# Substitutions in a nanobody against a bacterial heme-degrading domain-containing protein

The target is a bacterial heme-degrading domain-containing protein, possibly a single domain of it.

Target sequence: MDTGIELEKFTNSMALEMGLAVVGLAKSRNQYIALEINRLNQSVFLFVDDSLPVDKHNWLRRKANVAKQFEESSLNVKNDLKNGNMTLEKSFGLDEKDFIAKGGSIPIFVKNAGMVATITVSGLHDEEDHKIIIDALKGKYF

Starting nanobody, numbered sequentially along the chain: QVQLVESGGGLVQAEGSLRLSCLVSGDVFSNYAMGWYRQAPGKQREFVARILRSGKIDYADSVRGRFTISKDNSKKTLYLQMGSLQPEDTAVYYCRLAKSYSYWGQGTQVTVSS

The two are predicted to dock like this:
């Protein structure tokens, strides 16, 4: 569905607000998530719920790498691979150690500046990881 | 709604050339990732070439240097110029456009004889 978030501008203060909005929504739903907003390999927001396994930061990274590599949401990439009977490794030469095509990462684009960041969630079923980002931010930021 | 129609396929001798076209109908063309994929009989569909949303171009290793992807926004057409064709390039070639989900064409057959 949503292949990217389109904004007029993106600042570190906006990243804080967006991160808190998603975490806040997860809390209101009694959902436990890890969330990172990453700006060109610099984390500008990171939250990992205490209840989650320690490996969630690696899931965040691998999902974000897909969104960054394809400039599409990791959910759309997952669905495209499935529908085309493709894999990251065989079809694109991408190592699953560093890339995982599961929902939950969405690239952020700024008008006239291209892709500037990814926002990534892990901890739920992957389609729900994607959906909570949309639910928290659509209508407020895009 | 978006429809993709490929054309330009056919029979060609090894070392020959073909140009594939993919005409996009509908409301959108620019600012979406587009690409070419192919599927030989009994094999998985594989990536060939793509233009990312940023304009960045990627090629599969097997075609790098031989194939060139391009697009013409005014004609809403994606192209694949295929050179130095070999029998292993024989496949149905599909055009793809990624918007809210991926749209695929019906494919065009390319057959390379030795």
């Amino acid at each position: 569905m949503d292949t990217g978030i389109e904004l007029e501008k993106f600042t570190n203060s906006m990243a804080l607000e967006m991160g808190l909005a998603v975490v806040g929504l997860a809390k209101s739903r009694n959902q436990y998530i890890a969330l990172e907003i990453n700006r060109l390999n610099q984390s500008v927001f990171l939250f990992v719920d205490d209840s989650l396994p320690v490996d969630k930061h690696n899931w965040l990274r691998r999902k974000a790498n897909v969104a960054k590599q394809f400039e599409e949401s990791s959910l759309n990439v997952k669905n495209d691979l499935k529908n085309g009977n493709m894999t990251l490794e065989k079809s694109f030469g991408l190592d699953e150690k560093d890339f995982i095509a599961k929902g939950g990462s969405i690239p952020i684009f700024v008008k006239n500046a291209g892709m500037v960041a990814t926002i990534t969630v892990s901890g739920l079923h992957d389609e729900e990881d994607h959906k909570i980002i949309i639910d928290a931010l659509k209508g407020k930021y895009f | 709604q978006v429809q993709l129609v490929e054309s330009g396929g056919g029979l060609v001798q090894a070392e020959g050339s073909l140009r594939l076209s993919c005409l996009v109908s509908g409301d959108v063309f620019s600012n979406y990732a587009m690409g070419w994929y192919r599927q030989a009989p009994g094999k998985q569909r594989e990536f060939v070439a793509r233009i990312l949303r940023s304009g960045k171009i990627d090629y599969a290793d097997s075609v790098r240097g031989r194939f060139t992807i391009s697009k013409d926004n005014s004609k809403k057409t994606l192209y694949l110029q295929m050179g130095s064709l070999q029998p292993e390039d024989t496949a149905v070639y599909y055009c793809r456009l990624a918007k809210s989900y991926s749209y695929w064409g019906q494919g065009t057959q390319v057959t390379v004889s030795s």

All structures and binding outcomes here are computed predictions, and none has been tested by experiment.

## 1. L52F

With L52F in CDR2, the predicted interface is likely worse than that of the reference, which is the starting nanobody. Leucine rests against target F70 and E71, whereas phenylalanine keeps only E71. Binder S54 also loses its hydrogen bonds to E71, and binder R50 leaves target F92. The ring may be too bulky to let the loop sit close.

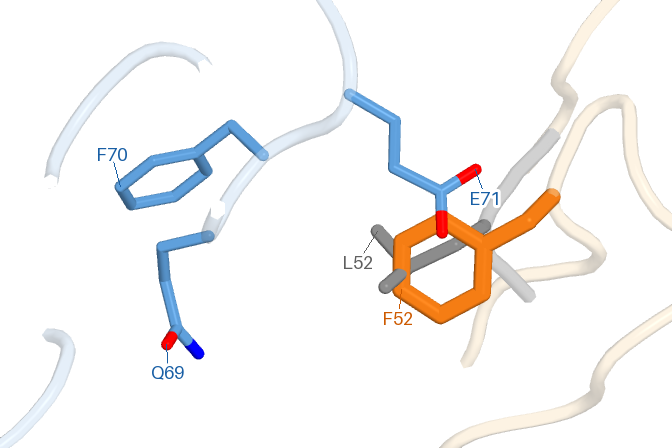
L52F beside target Q69, F70 and E71, with the old side chain in gray, the new one in orange and target residues in blue. In every panel, a dashed line is a polar contact in that particular model; the text goes by what most predictions agree on, which may be fewer bonds.

## 2. A98I

The CDR3 variant A98I is set against the reference, and its predicted binding is superior. Alanine only grazes target E72 and N76, while the larger isoleucine lies against E72. The nanobody shifts, bringing its Y32 onto target E6 and its Y37 into a hydrogen bond with target D80, while giving up contacts with target F70, N85 and F92. The benefit may owe as much to this repositioning as to isoleucine's own contact. A98I joins the reference.

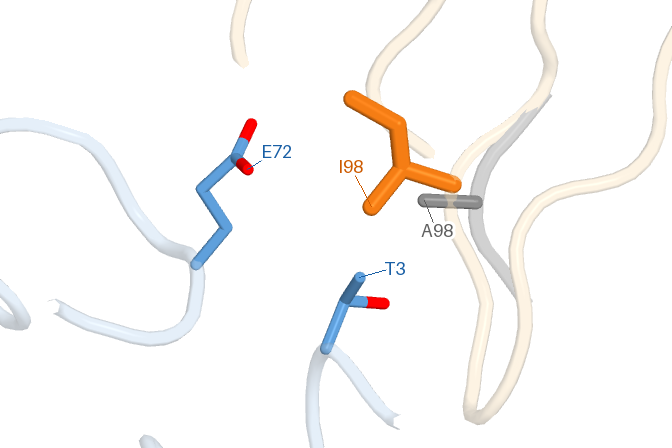
A98I near target T3 and E72, with the old binder laid onto the new pose.

## 3. S100N

With S100N in CDR3, the modelled binder holds the target less firmly. Asparagine keeps serine's backbone hydrogen bond to target T3 and adds one to G4. However, binder Y32 comes away from target E6, and binder R96 loses its hydrogen bond to target N76. These losses may outweigh the added bond.

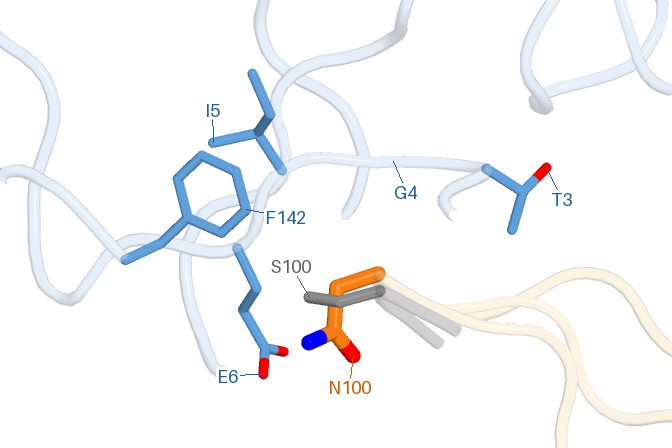
S100N among target T3, G4, I5, E6 and F142.

## 4. D58F

In the computed complex, the CDR2 variant D58F binds more favorably than the reference. Aspartate touches only target F92, but phenylalanine spreads across Q69, F70 and F92. A nonpolar side chain probably suits these two aromatic rings better than a charge that prefers water. Binder D61 also gains contact with target M86, and binder S100 bonds to the backbone of target E6. The reference now carries A98I and D58F.

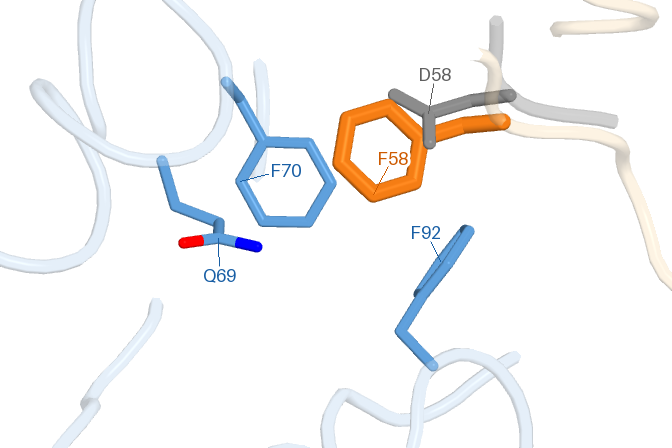
D58F against target Q69, F70 and F92.

## 5. Y32K

For Y32K in CDR1, predicted binding deteriorates sharply. Tyrosine both lies against target E6 and hydrogen-bonds to it. Lysine, despite its complementary charge, does not pair with E6 and only brushes target T3. The nanobody moves, and its Y37 and F47 leave target D80 for M86 and F92, respectively. The tyrosine seems to help hold the whole pose in place.

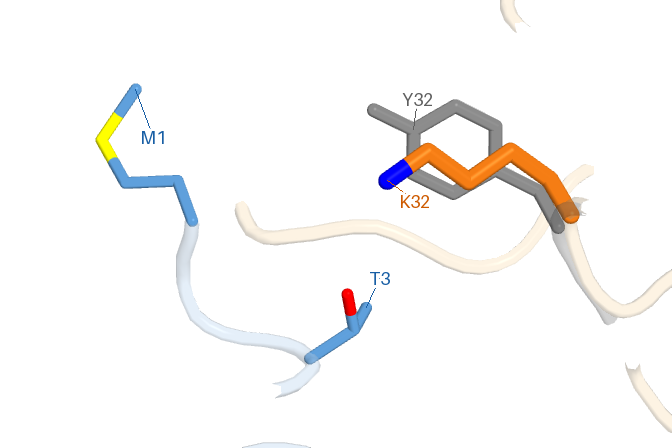
Y32K near target M1 and T3, with the old binder laid onto the new pose.

## 6. L52Y

The predicted interface for L52Y is likely far worse than that of the reference. Tyrosine keeps leucine's contacts with target F70 and E71 and adds a hydrogen bond to the F70 backbone. Yet binder R53 loses its backbone bond to E71, binder F58 leaves F70, and binder Y32 trades packing on target E6 for F109. As with phenylalanine, a large ring here appears to disturb its neighbors.

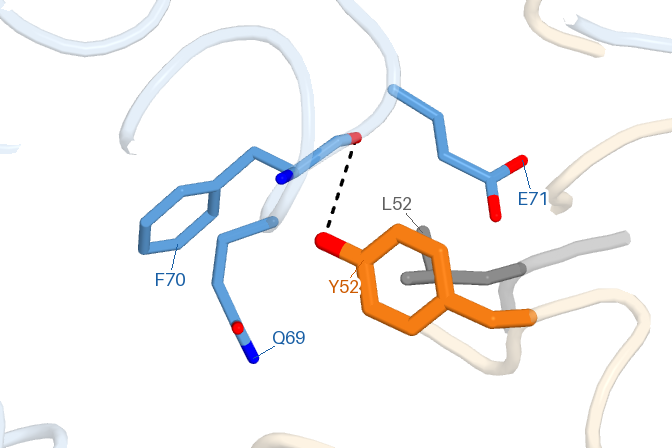
L52Y beside target Q69, F70 and E71.

## 7. R50F

Compared with the reference, the CDR2 variant R50F is far inferior in predicted binding. Arginine forms salt bridges with target E72 and D80 in the reference. With phenylalanine, the model cannot place the nanobody reliably, so there are no new contacts to interpret. A nonpolar ring is plausibly a poor partner for this acidic patch.

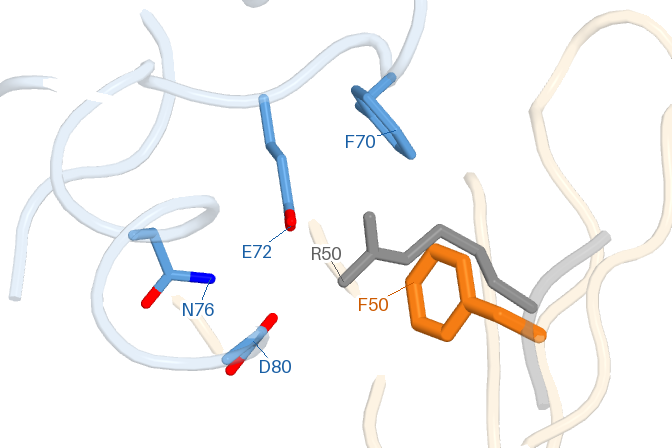
R50F with target F70, E72, N76 and D80.

## 8. L52D

With L52D, the binder is predicted to hold the target much less firmly. Aspartate gives up leucine's contact with target F70 and puts a negative charge close to target E71, so repulsion is the likely cause. In CDR3, K99 gains a backbone bond to target T3, while S100 loses its bond to the backbone of target E6.

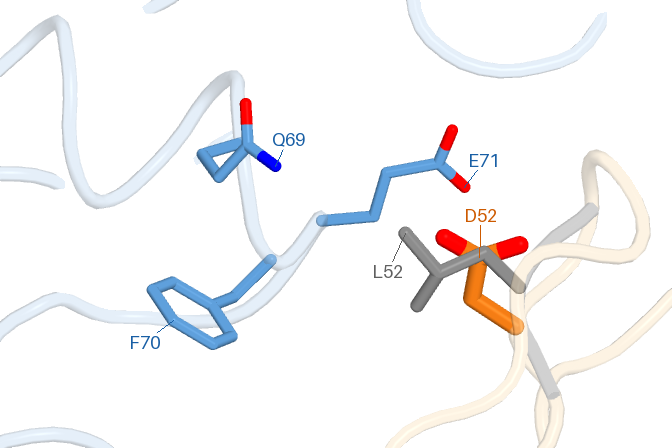
L52D beside target Q69, F70 and E71.

## 9. F58L

The modelled F58L variant binds about as favorably as the reference. Leucine no longer reaches target Q69 but still covers F70 and F92, and backbone bonds appear from binder S54 to target E71 and from binder K99 and S100 to target T3. This suggests that position 58 needs nonpolar surface more than an aromatic ring. The reference keeps F58.

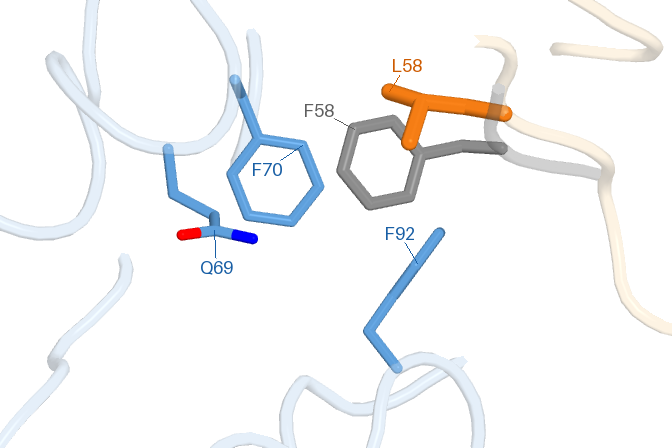
F58L against target Q69, F70 and F92.

## 10. L52T

For L52T, predicted binding improves. Threonine gives up target F70 but stays against E71 and hydrogen-bonds to it. Binder S54 gains a backbone bond to the same glutamate and binder K56 forms a salt bridge with it, while binder F47 leaves target M86. A compact, uncharged, branched side chain seems to let CDR2 close around E71. L52T is carried forward with A98I and D58F.

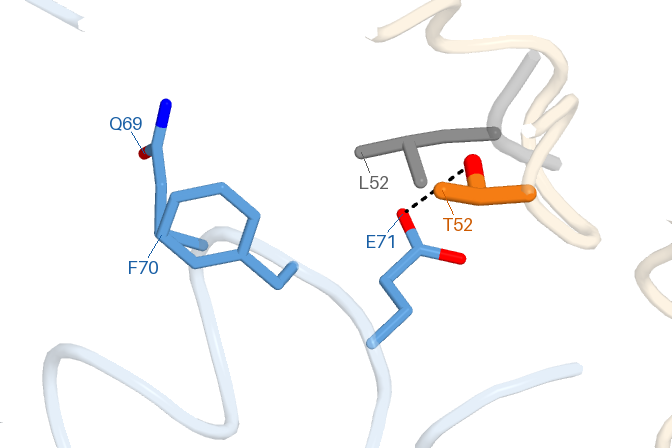
L52T beside target Q69, F70 and E71.

## 11. R50P

With R50P, the predicted interface is likely much worse than that of the reference. Proline makes no lasting contact in place of arginine's salt bridges to target E72 and D80. Binder Y101 leaves target D2, while binder F47 regains target M86. Proline offers the acids no hydrogen-bond donor and may also distort the strand leading into CDR2.

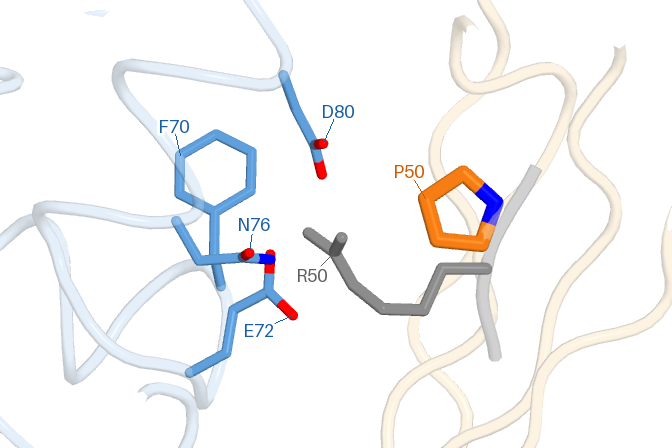
R50P with target F70, E72, N76 and D80.

## 12. S100H

Set against the reference, S100H is indistinguishable in predicted binding. Like serine, histidine makes a backbone hydrogen bond with target T3 and rests on target F142. Binder Y101 loses contact with target D2 at no evident cost. A backbone bond can survive a change of side chain, though the contacts do not fully explain why histidine is tolerated and asparagine is not. S100 stays.

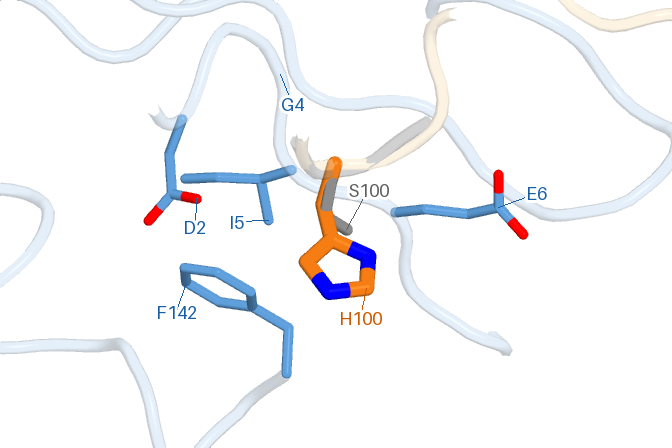
S100H among target D2, G4, I5, E6 and F142.

## 13. Y101N

With Y101N in CDR3, the modelled binder holds the target far less firmly. Tyrosine lies against target D2, whereas asparagine finds no steady partner. The nanobody shifts: its Y32 loses target E6, and its F47 moves from target D80 to G84 and M86. Since the D2 contact is dispensable in trial 12, the ring may matter more for supporting the loop and the pose.

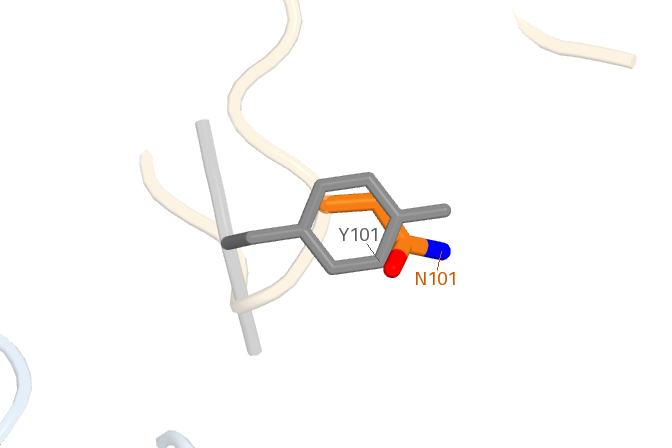
Y101N with the old binder laid onto the new pose and no target residue close enough to be drawn.

## 14. R50W

In the computed complex, R50W binds much less favorably than the reference. Tryptophan presses against target F70, D80 and F92, but both salt bridges go and the pose changes. Binder Y32 loses target E6, and binder Y37 slides from target D80 to G84 and M86. The bulky ring probably makes its contacts at the expense of the wider interface.

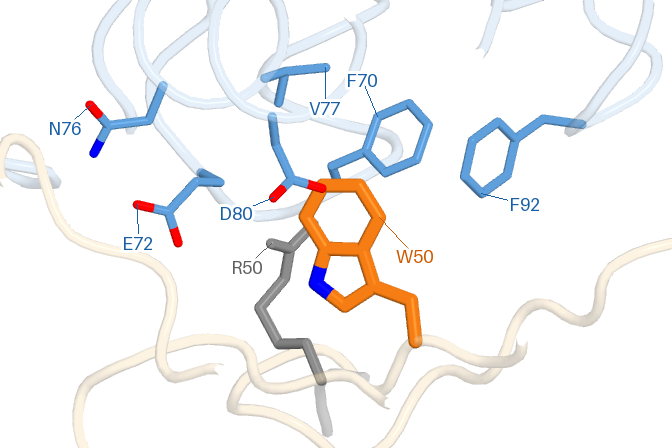
R50W among target F70, E72, N76, V77, D80 and F92.

## 15. R50N

For R50N, predicted binding holds steady. Asparagine loses both salt bridges and only skims target E72, while binder F58 gains contact with target Q69. The salt bridges therefore appear dispensable, and their loss alone cannot explain the results for phenylalanine, proline and tryptophan. Those more likely reflect bulk, backbone strain or nonpolar surface beside the acids. The reference keeps R50.

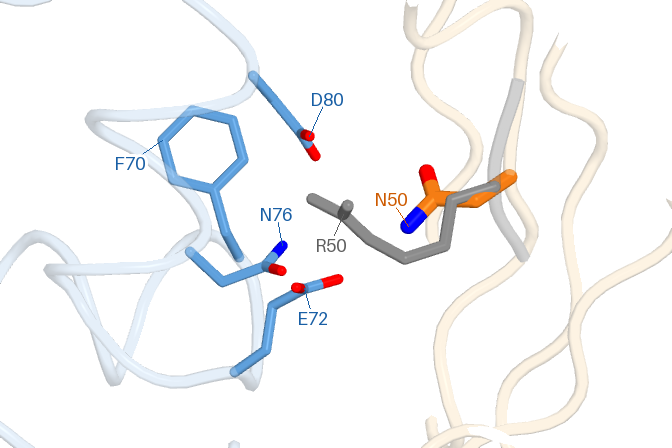
R50N with target F70, E72, N76 and D80.

## 16. T52S

The predicted interface for T52S is likely far worse than that of the reference. Serine still touches target E71 but lacks threonine's hydrogen bond to it, despite having a hydroxyl. Threonine's methyl group may hold that hydroxyl in position, although this one change in contacts hardly accounts for so large a drop.

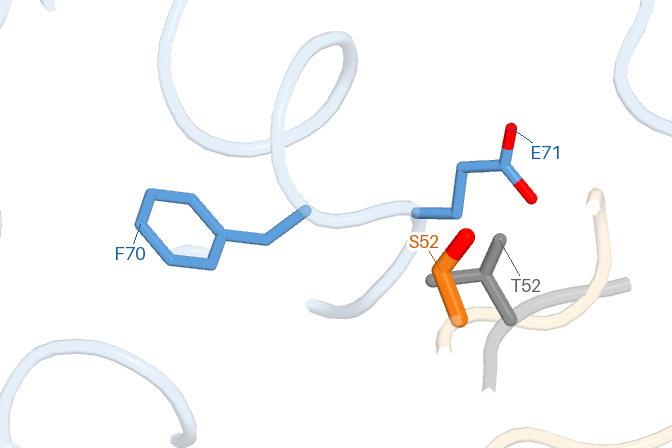
T52S beside target F70 and E71.

## The final design and what the target wants

The best design carries L52T, D58F and A98I. Its modelled interface is confident, and its predicted binding is far better than that of the starting nanobody.

Final sequence: QVQLVESGGGLVQAEGSLRLSCLVSGDVFSNYAMGWYRQAPGKQREFVARITRSGKIFYADSVRGRFTISKDNSKKTLYLQMGSLQPEDTAVYYCRLIKSYSYWGQGTQVTVSS

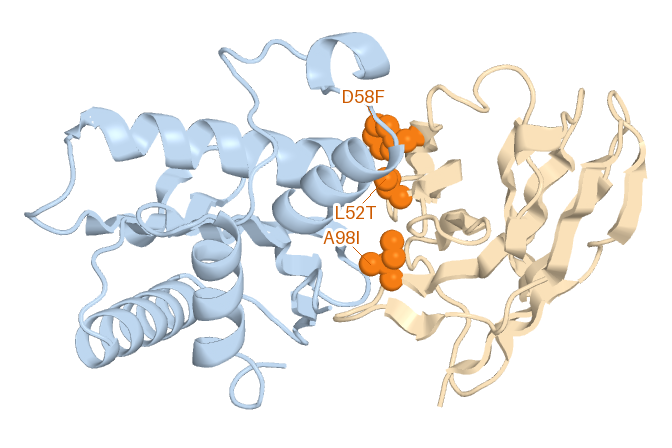
The final complex, with the target in pale blue, the binder in pale orange and the side chains that differ from the start as orange spheres.

The predictions favor a CDR2 that surrounds target E71 with hydrogen bonds and a salt bridge, supplied by binder T52, R53, S54 and K56. Position 52 is demanding: threonine does best, and aromatic rings, aspartate and serine are to be avoided. Over target F70 and F92, binder position 58 favors a hydrophobic side chain, either phenylalanine or leucine.

Facing target E72 and D80, binder position 50 accepts polar arginine or asparagine, but not proline or the large aromatics tried. Isoleucine is preferred to alanine at binder position 98, in a pose where binder R96 pairs with E72 and binder Y37 bonds to D80.

Near the target's N-terminus, the models favor keeping binder Y32 on target E6, which also pairs with binder R53, and serine or histidine at position 100 for the backbone bond to target T3. Binder Y101 is worth keeping too, since replacing either it or Y32 shifts the pose at a large predicted cost. Throughout, an added local contact tends not to help when it disturbs the contacts around it.